Interviewer: The target is a phasin domain-containing protein from Streptosporangiaceae.

Target sequence: MGPFEQIAIDYLIDATRTLDEAASRFASAWETGECVTAEDLSRAAVAQHLRDWWQQVMNQIDVDEAVDIVTAIMESRRAAEAYLISASQLSYGELFTQAMAQARRQAARQFLDSTRHLAEALTGPTSAGRSAPATGPAGGERRA

Starting binder sequence: MSKREEVEELLSKNERKAEIVVILMSLALFIQEKYPEAREALSKFIRKWRSGELSEEIGESIIEEIVEKISDPEEADEVRSKLLEVLRKAQ

Co-folded model of the target and the binder:
């Protein structure tokens, strides 16, 4: 198993475990009269959407052995970027829609953040693009 | 056990339960804030789901109990749709 497949699987496991923990906590708490918070819903909904993004990556390589994990991740990144562009306007007038739309945007951003290093490696060494997040002069001079 | 096998096991074990819970949490947040009079009926639905007693007939009856307390017809329709989705996933 390659290192990028391991990374994708680790994120898929994390999102799935987060969702399972939220499920268990909600069912127990609601029964005892506790309130649901918007943060609890957001965490669970974000985990659900993150699971969907990573499952989409894994499905691409399961369906077609010619598609490697790097290609699958970059395709899913384009979909997440497209979603964020189309979702820049909030849907008004429906509480379910607003909360879920916010969770979907947050999950798309987290997926993009989690895969940022891969995308930067593929775009090559644009010196200008490295200056903003540079770790320091010593780090920038060693390339293996 | 490989990490891939571990993921498949996790997904198989909790897939429908987890999807159902996110829907129920969104309904719970909506009801507790806007239609608290429907809380007890929603709790009944959740109890039947947890006990494995949420048959189609029982589920539809409780859905009507919940929806009758929601005065806005568009909101009532959306709540009904989400609860029916839960009912289908629970079968």
């Amino acid at each position: 198993m390659g290192p990028f497949e391991q990374i994708a699987i680790d994120y898929l496991i994390d999102a799935t475990r987060t969702l399972d923990e939220a499920a268990s906590r909600f069912a127990s708490a609601w029964e005892t009269g506790e309130c649901v918070t918007a943060e609890d819903l957001s965490r669970a909904a974000v985990a659900q959407h993150l699971r969907d993004w990573w499952q989409q990556v894994m499905n691409q390589i399961d369906v077609d052995e010619a598609v490697d994990i790097v290609t699958a991740i970059m395709e899913s990144r384009r979909a997440a970027e497209a979603y964020l562009i189309s979702a820049s306007q909030l849907s008004y007038g429906e509480l379910f829609t607003q909360a879920m739309a916010q969770a979907r945007r947050q999950a798309a951003r987290q997926f993009l953040d989690s895969t940022r290093h891969l995308a930067e490696a593929l775009t090559g060494p644009t010196s200008a693009g490295r200056s903003a997040p540079a770790t320091g002069p010593a780090g920038g001079e060693r390339r293996a | 056990m490989s990490k891939r096998e571990e993921v498949e096991e996790l997904l198989s074990k909790n897939e429908r339960k987890a999807e159902i819970v996110v829907i129920l949490m969104s309904l719970a947040l909506f009801i507790q804030e806007k239609y608290p009079e429907a809380r007890e009926a929603l709790s009944k639905f959740i109890r039947k789901w947890r006990s494995g007693e949420l048959s189609e007939e029982i589920g539809e009856s409780i859905i009507e109990e919940i929806v009758e307390k929601i005065s806005d017809p568009e909101e009532a329709d959306e709540v009904r749709s989400k609860l029916l989705e839960v009912l289908r996933k629970a079968q």

Designer: Every structure and outcome here is a computed prediction, with no binding measurements behind it.

Interviewer: Take a binder mutant with R to Y at position 39 and R to L at 47. True or false: it is predicted to bind about as well as the starting design, our reference.

Designer: False, it is predicted to bind worse. R39, in the binder's third helix, lies against target W30 and G33 and hydrogen bonds to the backbone of E34. Tyrosine keeps only W30, while L47 leaves target E31 for W30. Losing the backbone bond may matter, but either mutation could be responsible.

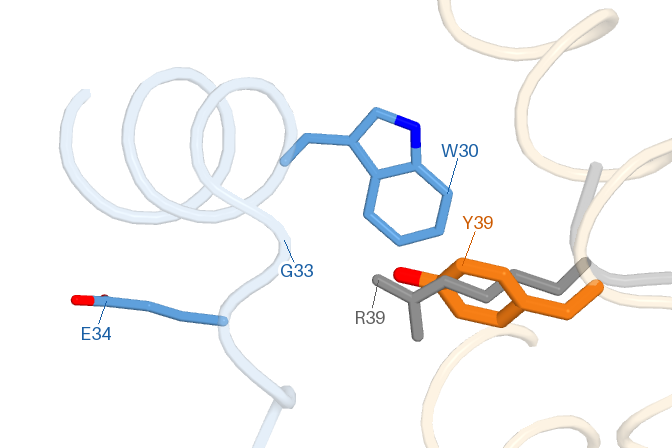
R to Y at binder position 39 near target W30, G33 and E34, with the old side chain gray, the new one orange and target residues blue. Each close-up shows one of several predicted models, with close polar atoms joined by dashes; the text counts only contacts that most of the models share.

Interviewer: With K to E at position 3 and V to I at 7, would the modelled complex be more or less stable?

Designer: About equally stable. Both sit in the binder's first helix. K3 only grazes target Q6, I9, D10 and I13, so it probably has little to lose when glutamate makes no lasting contact. Isoleucine at 7 keeps target I9 but gives up L12 and I13. The reference stays.

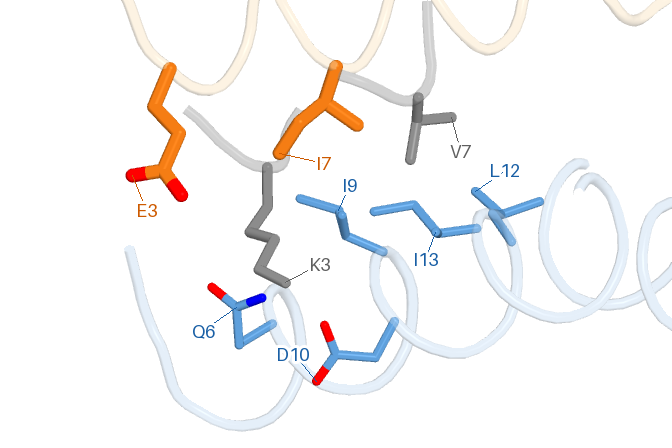
V to I at position 7 and K to E at 3, with target Q6, I9, D10, L12 and I13.

Interviewer: Are R to W at position 4 and R to F at 47 expected to increase affinity?

Designer: No, little change is expected. Tryptophan keeps R4's contact with target M58 but cannot form its salt bridge to D62, and F47 only brushes target E31. That salt bridge seems dispensable here, and we keep the reference.

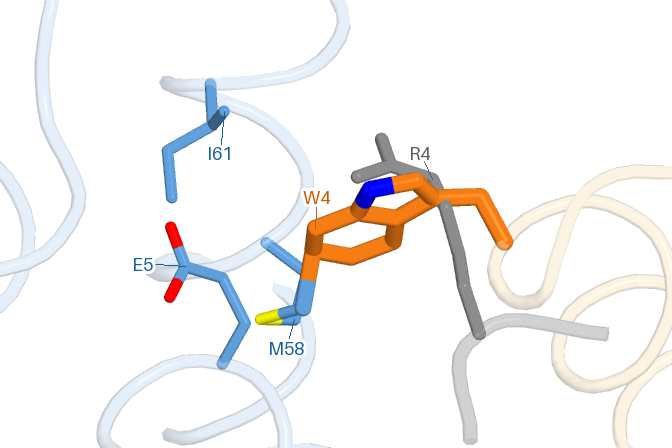
R to W at position 4, the old binder overlaid on the new pose, with target E5, M58 and I61.

Interviewer: Suppose I claim that L to F at position 27 with R to T at 39 leaves predicted binding about the same.

Designer: False, the mutant is predicted to bind worse. Position 27, in the second helix, meets target F96 with either side chain. Threonine at 39 still touches target W30 but is too short to replace arginine at G33 and the E34 backbone. The same loss occurs with tyrosine, which suggests that arginine's reach and bonding matter.

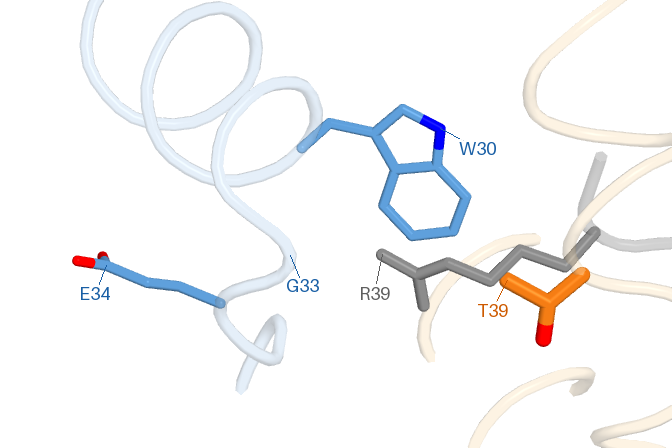
R to T at position 39, with target W30, G33 and E34.

Interviewer: Would K to R at position 3 and K to L at 17 make the modelled complex more or less stable?

Designer: More stable. Where lysine only skims the surface, R3 rests against target M1 and I9 and forms a salt bridge with D10. In the second helix, L17 turns a glancing contact with target A23 into proper packing, as suits a nonpolar pair. Binder R47 also gains a salt bridge to target E31. The credit cannot be divided, and both mutations go into the new reference.

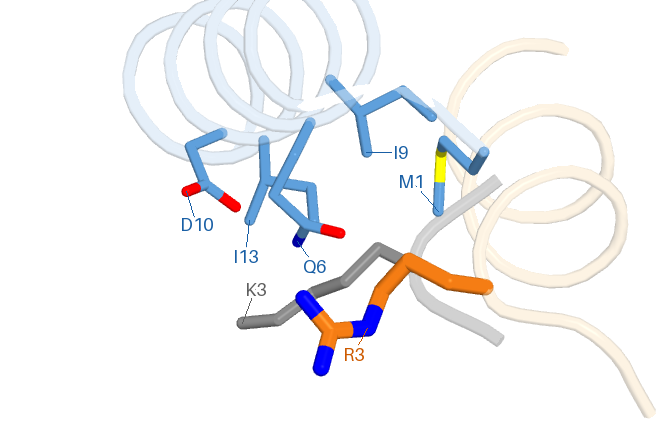
K to R at position 3, with target M1, Q6, I9, D10 and I13.

Interviewer: Should we expect higher affinity from M to I at position 25 and S to L at 43?

Designer: No, a decrease is expected. M25, in the second helix, nestles among target F26, D40, L41 and A44, and the shorter isoleucine misses A44. In the third helix, S43 hydrogen bonds to target W30. Leucine touches W30 and E31 but has no hydroxyl for that bond. Binder R3 also loses its bridge to target D10, so several causes are possible.

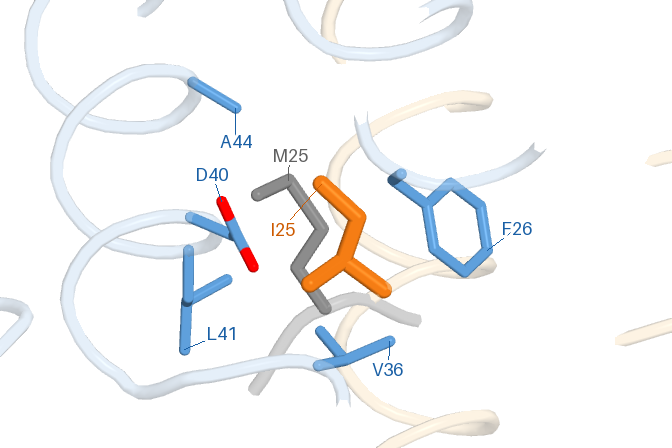
M to I at position 25, with target F26, V36, D40, L41 and A44.

Interviewer: True or false: a mutant with L to I at position 29 and S to L at 43 matches the reference in predicted binding.

Designer: False, it is predicted to be weaker. L29, in the second helix, covers target V36, T37 and A38, and isoleucine trades A38 for L41. The hydrogen bond from position 43 to target W30 disappears again, and binder Q32 slips off that ring. Either altered shape or the lost bond could be the cost.

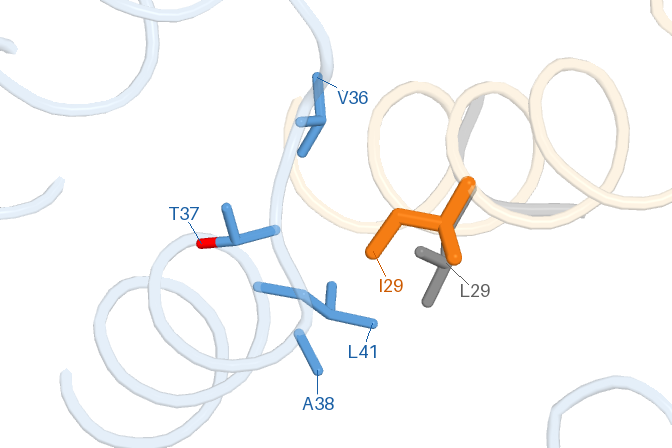
L to I at position 29, with target V36, T37, A38 and L41.

Interviewer: If V to L at position 7 and M to L at 25 go in, is the modelled complex more or less stable?

Designer: More stable. L7 holds target L12 and I13 while releasing I9. L25 keeps target F26, D40 and L41 and exchanges A44 for V36, and binder L29 now reaches target L41 too. Leucine may fit these largely nonpolar patches better, and it favors helices more than valine does. Neither mutation is isolated, and both carry forward as the new reference.

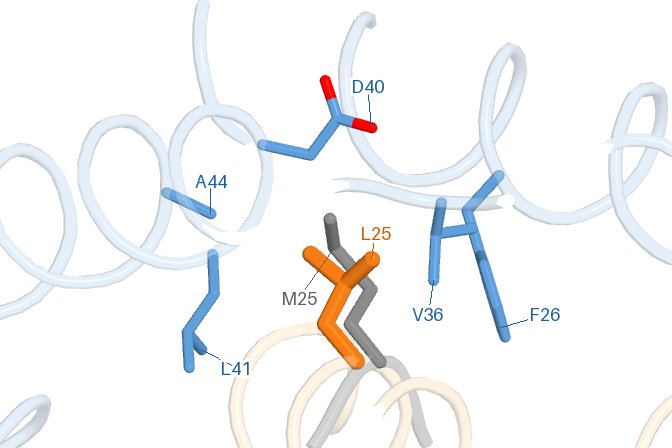
M to L at position 25, with target F26, V36, D40, L41 and A44.

Interviewer: Are L to I at position 25 and D to E at 77 expected to raise affinity?

Designer: No, they are expected to lower it. Isoleucine loses target V36, and binder L29 loses target A38. Position 77, in the fifth helix, has no stable target contact either way, so position 25 is the likelier cause. Isoleucine branches right beside the backbone, which may suit this site poorly.

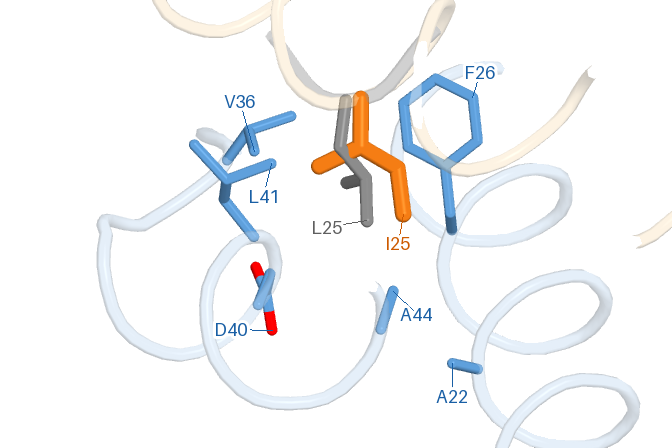
L to I at position 25, with target A22, F26, V36, D40, L41 and A44.

Interviewer: My claim is that L to F at position 42 with S to L at 43 is predicted to bind like the reference.

Designer: False, predicted binding is far worse. Both new side chains in the third helix touch target W30, but the serine's hydrogen bond is gone and binder R39 loses target G33. I infer that extra bulk around this tryptophan does not replace a well-placed polar bond.

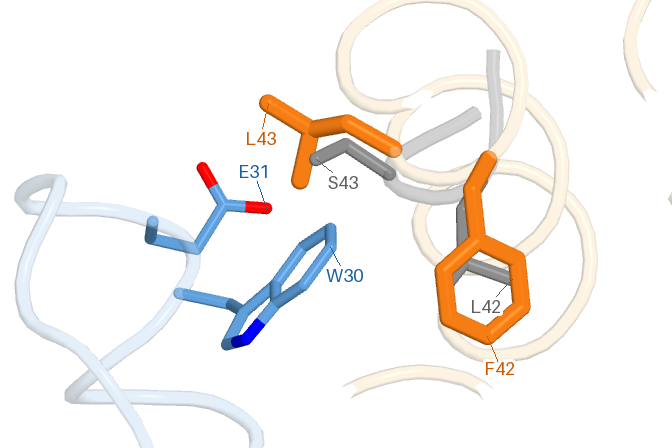
S to L at position 43 and L to F at 42, with target W30 and E31.

Interviewer: Would L to I at position 25 together with S to L at 43 make the modelled complex more or less stable?

Designer: Much less stable. Position 25 loses target V36, position 43 loses its bond to target W30, and binder Q32 comes away from W30. The drop exceeds that for the same isoleucine paired with the mutation at 77, which suggests that replacing S43 has its own cost.

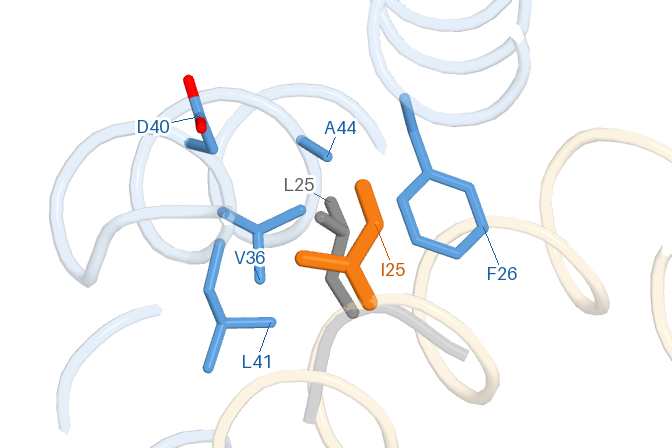
L to I at position 25, with target F26, V36, D40, L41 and A44.

Interviewer: Is an affinity gain expected from R to M at position 39 and I to T at 46?

Designer: No, a large decrease is expected. In this reference, R39 hydrogen bonds to the backbone of target W30 and E34. Methionine touches W30 but makes neither bond and misses G33. T46 still meets target F26 and W30, though it offers those rings less nonpolar surface than isoleucine. Binder S43 also loses its bond, so the whole arrangement around target W30 appears to loosen.

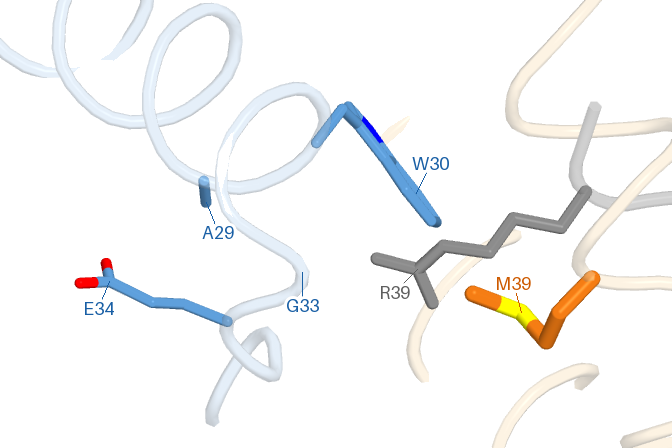
R to M at position 39, with target A29, W30, G33 and E34.

Interviewer: True or false: E to P at position 15 with L to I at 29 makes little difference to predicted binding.

Designer: False, it is predicted to weaken. E15, in the loop before the second helix, touches target A23 and hydrogen bonds through its backbone to D20. Proline, which has no backbone NH and restricts a loop's shape, keeps neither contact. Isoleucine at 29 again misses target A38. Both losses may contribute.

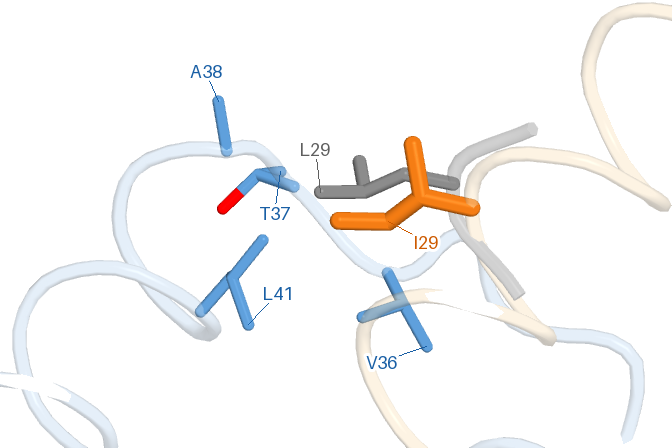
L to I at position 29, with target V36, T37, A38 and L41.

Interviewer: With L to T at position 29 and R to Q at 39, is the modelled complex more or less stable?

Designer: Far less stable, and the binder's placement is too uncertain to describe new contacts. In the reference, L29 spans target V36, T37, A38 and L41, while R39 bonds to the target backbone. Shortening both may weaken neighboring anchors at once, but that is inference.

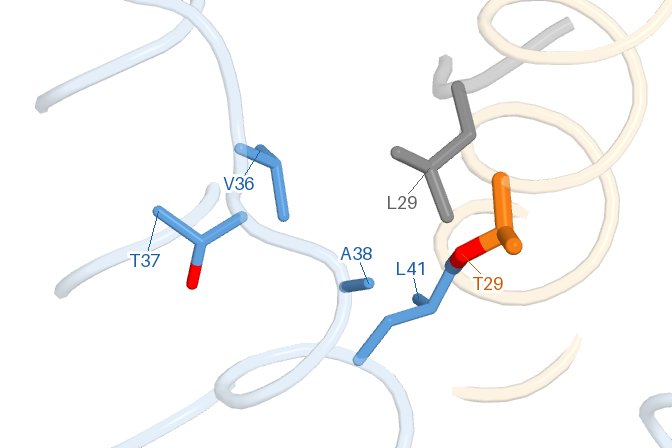
L to T at position 29, with target V36, T37, A38 and L41.

Interviewer: Are N to H at position 14 and R to Q at 50 expected to increase affinity?

Designer: No, it is expected to stay about level. In the loop, N14 touches target D20, and histidine adds a hydrogen bond to it and a contact with T16. In the third helix, Q50 scarcely reaches target A27, where arginine rests. The effects may cancel or both be small, and the reference stands.

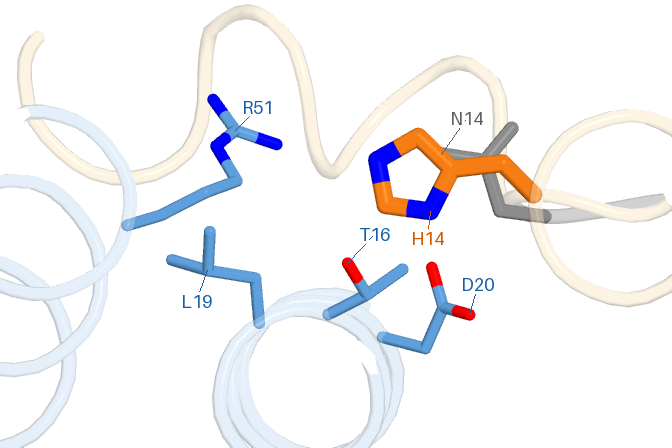
N to H at position 14, with target T16, L19, D20 and R51.

Interviewer: Suppose I claim that L to A at position 11 with L to F at 25 is predicted to bind as well as the reference.

Designer: False, it is predicted to bind far worse. Alanine in the first helix loses L11's contact with target T16, and binder R4 loses its bridge to target D62. F25 keeps leucine's partners and adds target A22 and A44, yet touching more residues does not rescue the mutant. The ring may crowd the site, or the gap at 11 may dominate.

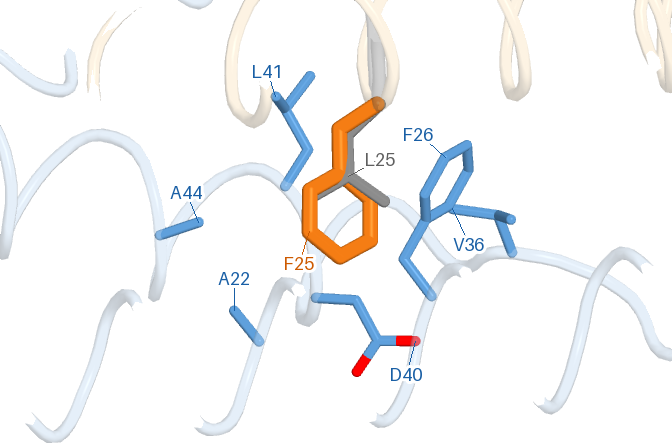
L to F at position 25, with target A22, F26, V36, D40, L41 and A44.

Interviewer: Which design is best overall?

Designer: The one with K to R at position 3, V to L at 7, K to L at 17 and M to L at 25. It is predicted to bind far better than the start, with a confidently modelled interface.

Final binder sequence: MSRREELEELLSKNERLAEIVVILLSLALFIQEKYPEAREALSKFIRKWRSGELSEEIGESIIEEIVEKISDPEEADEVRSKLLEVLRKAQ

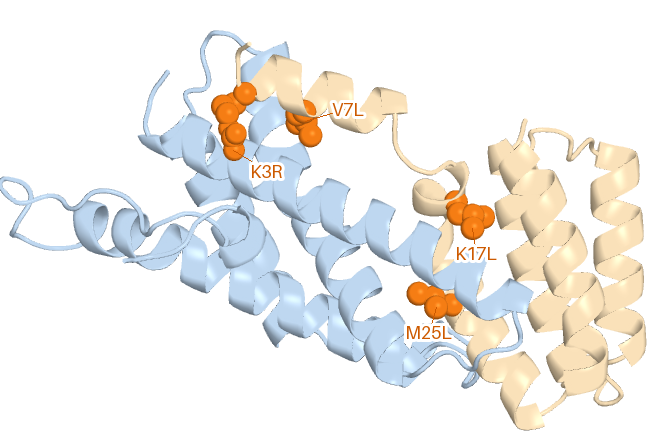
The whole final complex, with the target pale blue, the binder pale orange and side chains that differ from the start as orange spheres.

Interviewer: What does this target want from a binder?

Designer: The predictions favor leucine along its nonpolar patches: binder L7 against target L12 and I13, L11 against T16, L17 against A23 and A27, L25 among F26, V36 and L41, and L29 across V36 to A38. Around target W30, they favor nonpolar L42 and I46, a small hydrogen-bonding S43, and a long R39 that reaches the target backbone. Toward the edges, they favor R3 pairing with target D10 and an E15 backbone that can bond to D20, while positions 4, 14 and 50 look more tolerant.

They disfavor replacing R39, putting leucine at 43, and using side chains that branch beside the backbone at 25 or 29. Proline at 15, threonine at 46, alanine at 11 and phenylalanine at 25 or 42 also appear only in mutants predicted to be weaker, though each comes with a second mutation that may share the blame.